# A nanobody against the helical face of dihydroneopterin aldolase

The surface covered by this nanobody, on 7,8-dihydroneopterin aldolase from *Brevundimonas*, consisted of two helices, their adjoining loops and a few strand residues. It mixed alanines and other nonpolar side chains with several acidic ones.

Target sequence: MRFERLDVFVRGLEVEAGIGVYDHEQGRLQRLVIDVTLALEPRPIEKLGDTINYETVAEAAHAIAAEGHVGLVETFAERLARACLEDGRVRRATVRIEKPGALNAVAAPGCEIVLAR

Starting nanobody sequence: EVQLVESGGGLVQPGGSLRLSCAASGFSFTYHIMSWVRQAPGKGLEWVATIRPTGGRTDYVDSVKGRFTISRDNAKKSLYLQMNSLRAEDTAVYYCAKIYFIGGEIDSRGQGTLVTVSS

Predicted structure:
Amino acid sequence: MRFERLDVFVRGLEVEAGIGVYDHEQGRLQRLVIDVTLALEPRPIEKLGDTINYETVAEAAHAIAAEGHVGLVETFAERLARACLEDGRVRRATVRIEKPGALNAVAAPGCEIVLAR
Amino acid sequence: EVQLVESGGGLVQPGGSLRLSCAASGFSFTYHIMSWVRQAPGKGLEWVATIRPTGGRTDYVDSVKGRFTISRDNAKKSLYLQMNSLRAEDTAVYYCAKIYFIGGEIDSRGQGTLVTVSS
Repeated sequence: MRFERLDVFVRGLEVEAGIGVYDHEQGRLQRLVIDVTLALEPRPIEKLGDTINYETVAEAAHAIAAEGHVGLVETFAERLARACLEDGRVRRATVRIEKPGALNAVAAPGCEIVLAR
Repeated sequence: EVQLVESGGGLVQPGGSLRLSCAASGFSFTYHIMSWVRQAPGKGLEWVATIRPTGGRTDYVDSVKGRFTISRDNAKKSLYLQMNSLRAEDTAVYYCAKIYFIGGEIDSRGQGTLVTVSS
């Protein structure tokens, strides 16, 4: 038996960020809900070192928000995915971002970006 | 290619001060947790300090708390370590370290800069 797939993930990461291109979105923060899934090279869990540190994903998301207003959620997602891929053990990064309450009649509009090596 | 270049080491008397610098390139420095680690003669690597991407949270090994300050300048892609009240036991090669995005292990480090604290 061997591993066929190893994904690690963070679900429901909440970040307050300046986001959006419309006039009413400028000068204020919106709550983003972020899901990240990272496909790693398949291997036994104990060979990823002693811990898997998900804090790094959250820290990068907060750093993107702290840089200032981002026009598109797609841009925010791409920046986060690229940072994740700077770990050479990450084969693919999937980043999904939702803006809860940004549109009437929907729970949350958003995007999902998949970047791979 | 990731490059980390440390500088600012030298010979200093006990009680003295030094400021180490690290120039970073080849990765998204702004989004990465960065650390200083050191290796005393004949010893293994010791973690010294860690700083989060925004600079808002820093952590230090107990033996340097109150004496060392880690900082970063994201615009210049530079990491710093201000070392005050230096002691003989601070003698080591100091390395700037990029931490793996997943996990807490060192991904990359520079060649180091030697700090010698001696009378």

All structures and outcomes were computed by a prediction model, and none was measured in a laboratory. Each design was made from and compared with the best so far, called the template. Residues are numbered sequentially along each chain, not by an antibody scheme.

## The binder's CDR3 and CDR2 loops

The first design carried D107K, a charge reversal in CDR3. The starting nanobody could not be placed reliably on the target, so D107 had no assignable partners. Variant D107K behaved in the prediction as a compromised binder. Its placement was also uncertain, leaving no contacts to explain the result.

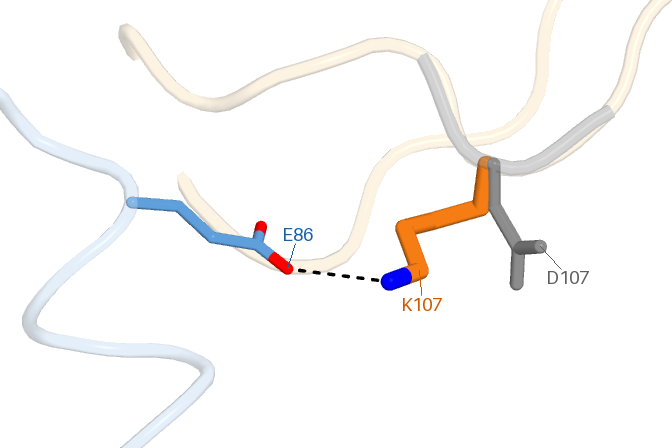
D107K near target E86, with the old binder laid onto the new pose, the old side chain in gray, the new one in orange and the target in blue. Dashes in these pictures mark polar contacts in a single prediction; some don't hold up in repeat predictions, and the text doesn't count them.

F101S exchanged an aromatic ring in CDR3, its partners likewise unknown, for a small polar group. The F101S form was predicted to grip the target less tightly. No dependable binding mode emerged, so the loss of nonpolar surface was only a possible cause.

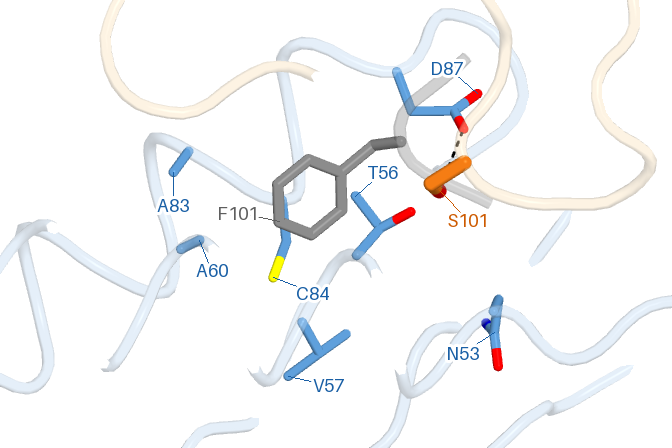
F101S among target N53, T56, V57, A60, A83, C84 and D87.

In CDR2, T54V replaced the hydroxyl of a threonine, also without assignable contacts, with a methyl group. Predicted engagement of the target intensified. The nanobody now took a defined position, with V54 against target A63 and A66. Valine has nearly the shape of threonine but no hydroxyl to desolvate, which probably suited these alanines. The T54V design became the template.

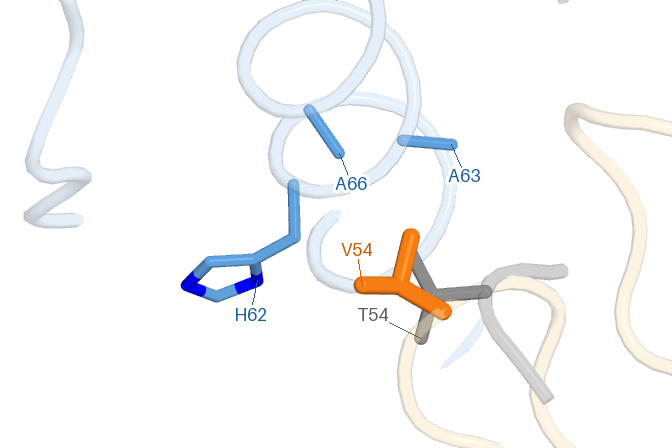
T54V beside target H62, A63 and A66.

## The target's helices and adjoining loops

F101L put a branched aliphatic side chain in place of the CDR3 ring. In the template, F101 lay against target T56, V57, A60, A83 and C84, spanning both helices, while its backbone hydrogen-bonded to target N53 and D87. With F101L in place, the modelled target was engaged far worse than by the template. The complex lost its defined arrangement, perhaps because leucine could not fill the space between the helices as a flat ring did.

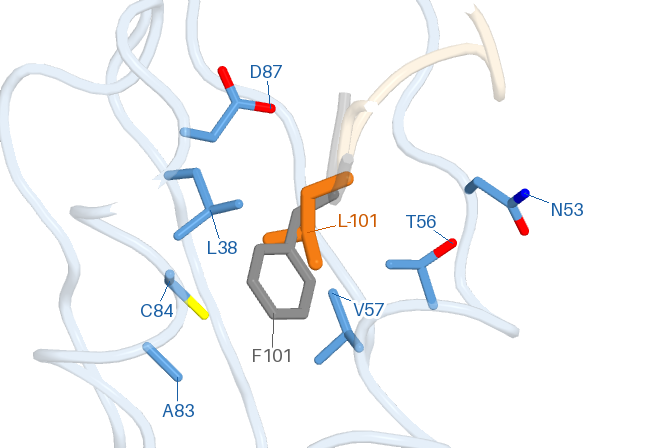
F101L with target L38, N53, T56, V57, A83, C84 and D87.

F101W put a larger ring where phenylalanine had bridged the helices. Taken alone, this variant was expected to bind less tightly than the template. It could not be positioned with confidence. Together with serine and leucine, tryptophan suggested that the site preferred an aromatic ring of limited size.

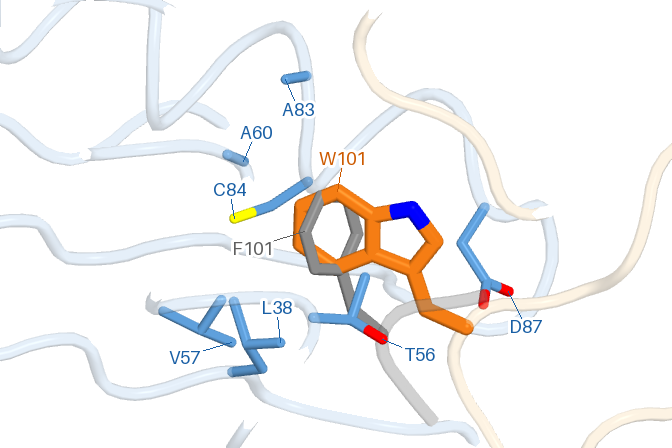
F101W with target L38, T56, V57, A60, A83, C84 and D87.

I33L moved a side-chain branch in CDR1, where isoleucine had rested on target E55, T56 and E59. The variant behaved computationally as a poorer binder, and its contacts could not be assigned. Because the two residues are isomers, shape was a likelier cause than hydrophobicity.

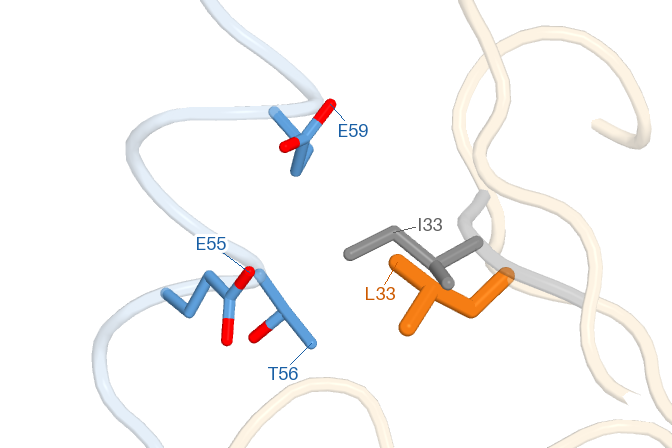
I33L next to target E55, T56 and E59.

I102V removed one carbon from a CDR3 residue that touched target L38, L40, T51, I52, D87, R89 and V90 and hydrogen-bonded through its backbone to D87 and R89. The I102V form was predicted to grip the target far less tightly. No reliable complex resulted. The full length of isoleucine may have been needed to reach between the target's loops to its strand.

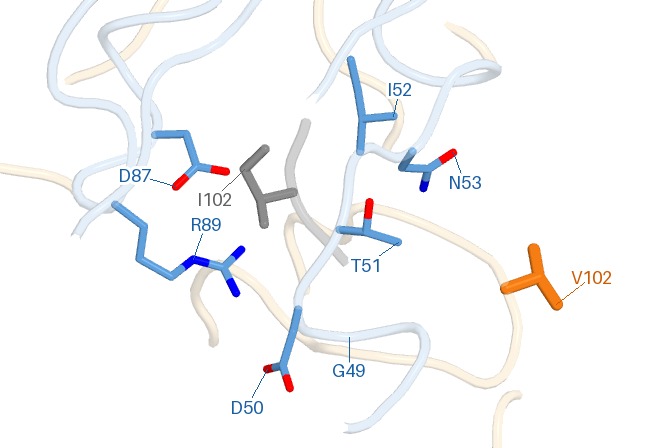
I102V laid onto the template's pose, with target G49 to N53, D87 and R89.

Y31F deleted a hydroxyl in CDR1. The tyrosine had lain along target A60, A63, I64 and E67 and formed a hydrogen bond with E67. Modelled engagement by the Y31F variant waned. Its orientation became uncertain, plausibly because that bond had helped hold CDR1 on the helix.

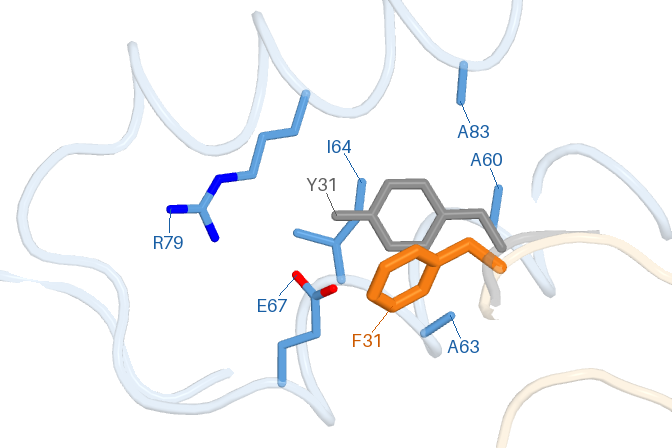
Y31F laid onto the template's pose, with target A60, A63, I64, E67, R79 and A83.

## The polar rim

G104E added an acidic side chain where CDR3 had only grazed target G49. With G104E in place, the target was predicted to be engaged far worse. No trustworthy contacts remained to show why. Glutamate may have crowded the target loop, or CDR3 may have needed a backbone conformation that favors glycine.

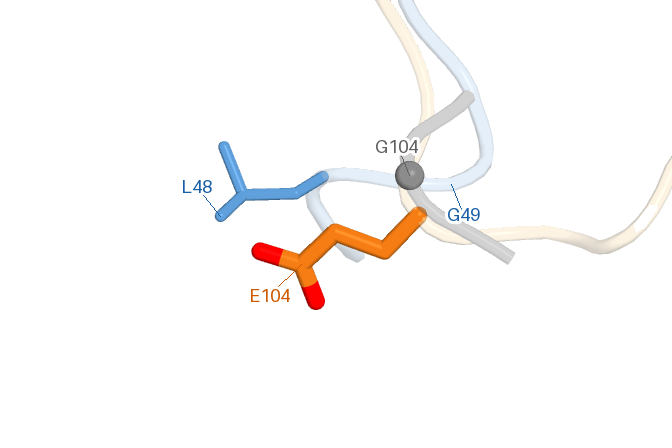
G104E overlaid on the template's pose, near target L48 and G49.

D107I made a CDR3 position nonpolar where aspartate had made marginal contact with target D87. On its own, the edit was expected to leave binding much weaker than the template's. The variant had no dependable placement. Both lysine and isoleucine had removed a negative charge yet fared worse, so D107 perhaps supported the shape of CDR3, a role its sparse target contact could not reveal.

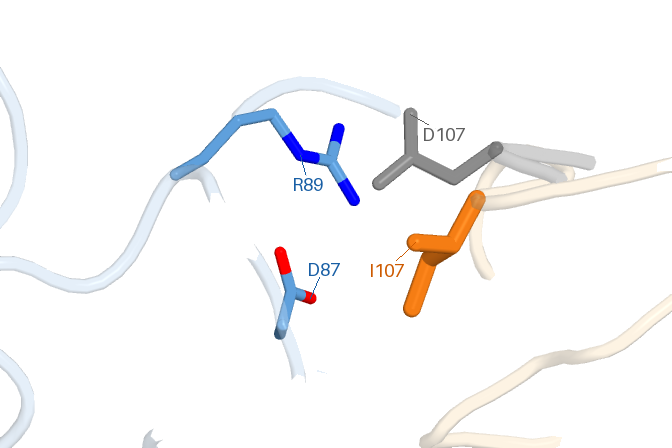
D107I overlaid on the template's pose, near target D87 and R89.

K98R kept the positive charge at the base of CDR3, where lysine had donated a hydrogen bond to the backbone of target E86. Variant K98R behaved in the model as a severely compromised binder. Its position was unresolved, and the bulkier guanidinium group may not have fitted where the amine had.

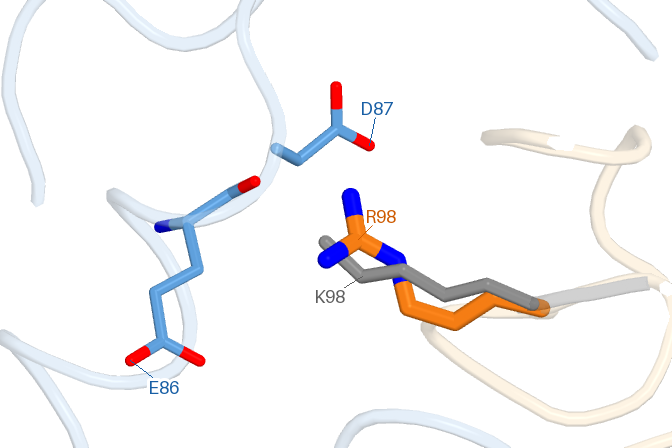
K98R laid onto the template's pose, beside target E86 and D87.

R52Y replaced a CDR2 arginine that formed salt bridges with target E55 and E59. The R52Y form was predicted to grip the target about as tightly as the template. Tyrosine lay against both glutamates and hydrogen-bonded to E55, while binder R57 gained a salt bridge to E55. These contacts probably offset the lost ones. The edit was not carried forward.

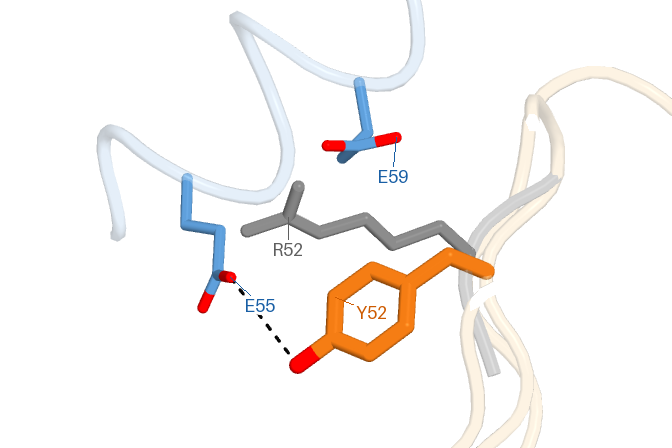
R52Y facing target E55 and E59.

G103N added a small amide to a CDR3 residue whose backbone hydrogen-bonded to that of target T51. Predicted engagement intensified greatly. N103 kept the backbone bond, added hydrogen bonds to target T51 and N53, and rested against N53. Elsewhere, binder I106 met target R89, although K98 lost its bond to target E86 and F101 lost its contacts with target V57 and D87. The amide probably helped by matching the polar groups of the target loop, and may also have stiffened CDR3. T54V+G103N became the template.

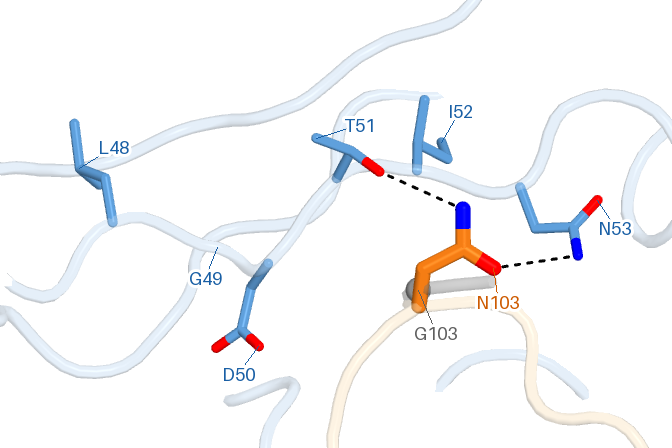
G103N along the target segment from L48 to N53.

## Aromatic residues at the helical face

F101L was made again on this template, where the ring touched target T56, A60, A83 and C84 and the backbone paired with target N53. With leucine in place, the modelled target was again engaged far worse. The nanobody had no reliable position, suggesting that the bonds from N103 could not substitute for the ring.

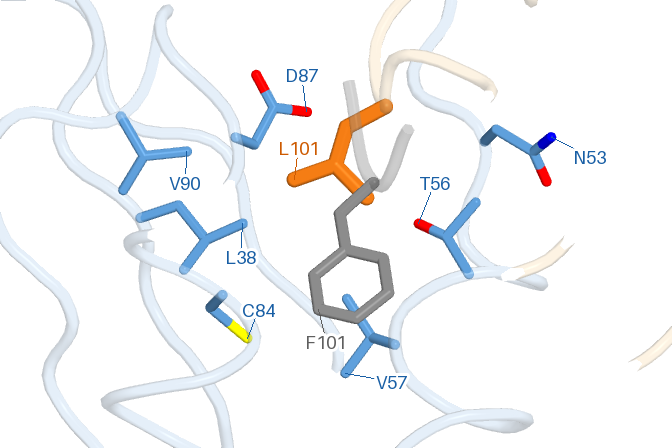
F101L with target L38, N53, T56, V57, C84, D87 and V90.

Y31F was also repeated, with the tyrosine still lying on target A60, A63, I64 and E67 and bonded to E67. Taken alone, this edit was expected to make binding far less tight. Phenylalanine touched the same four residues but lacked the hydrogen bond. CDR3 contacts shifted too: F101 regained target V57, the backbones of F101 and I102 bonded to target D87, and I106 left target R89. Since the ring's contacts survived, the missing hydroxyl was the likeliest cause.

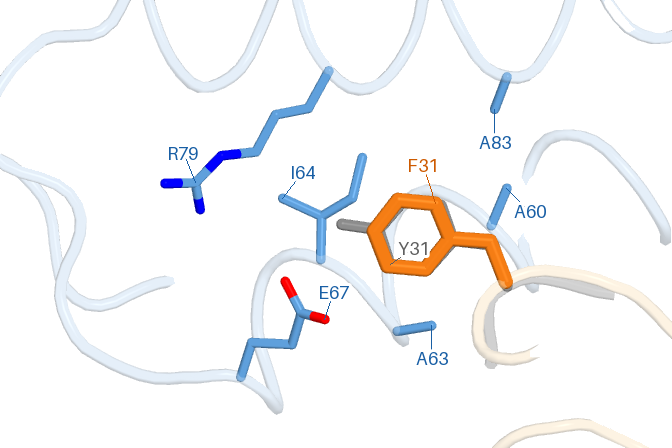
Y31F beside target A60, A63, I64, E67, R79 and A83.

Y100G removed a CDR3 side chain that had leaned on target D87. Variant Y100G behaved in the prediction as an improved binder. The glycine backbone hydrogen-bonded to target T56, and CDR1 gained contacts, F27 and H32 with target E86 and Y31 with target A83. In exchange, I102 lost target L38 and N103 lost target N53. Removing the bulky ring may have let the binder settle closer to the helices. The edit was kept.

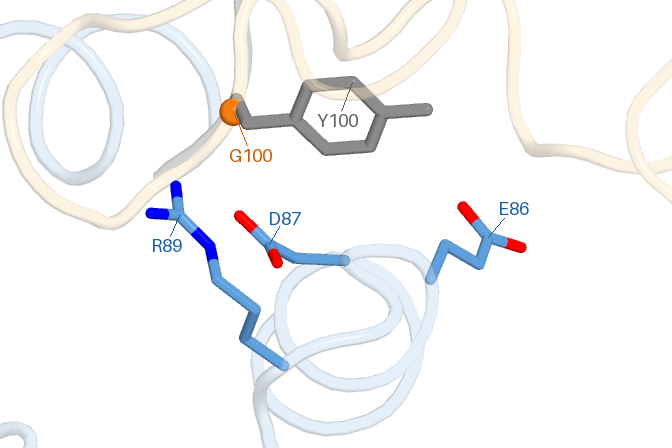
Y100G near target E86, D87 and R89.

## The whole interface

The best design was T54V+Y100G+G103N. Its predicted binding was far better than that of the starting nanobody, and its interface was modelled with moderate confidence.

Final sequence: EVQLVESGGGLVQPGGSLRLSCAASGFSFTYHIMSWVRQAPGKGLEWVATIRPVGGRTDYVDSVKGRFTISRDNAKKSLYLQMNSLRAEDTAVYYCAKIGFINGEIDSRGQGTLVTVSS

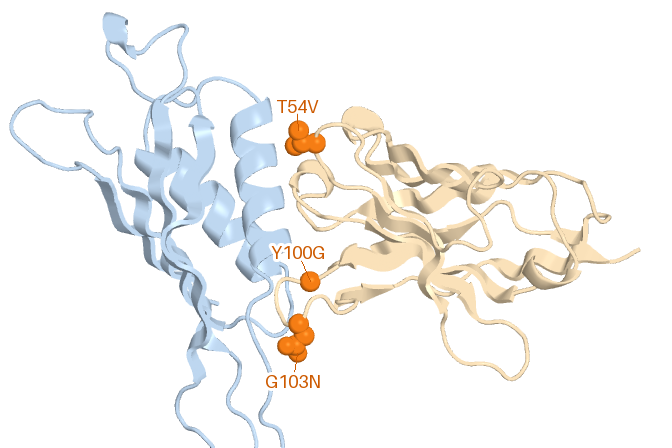
The final complex, with the target in pale blue, the binder in pale orange and the side chains that differ from the start as orange spheres.

On the target's helices, the predictions favored closely fitted nonpolar side chains. Binder F101 spanned the two helices, V54 covered target A63 and A66, and I33 rested on target E55 and E59. Binder position 31 did best with both a ring for the helix surface and a hydroxyl for target E67. Glycine was preferred to tyrosine at position 100, where the backbone bonded to target T56.

At the target's loops, the predictions favored isoleucine at binder position 102, which in the final model reached target L40, D50, R89 and V90, and asparagine at 103, which hydrogen-bonded to target D50 and T51. Polar contacts completed the rim: binder S28 and K98 bonded to target E86, while binder R52 and E105 formed salt bridges with target E55 and R89, respectively. Position 52 also accepted tyrosine.

The predictions disfavored smaller or larger replacements for binder F101, glutamate at 104, and lysine or isoleucine at 107. They also penalized the seemingly conservative Y31F, I33L, K98R and I102V, suggesting that this surface selected for exact shape and hydrogen-bonding groups as well as chemical class.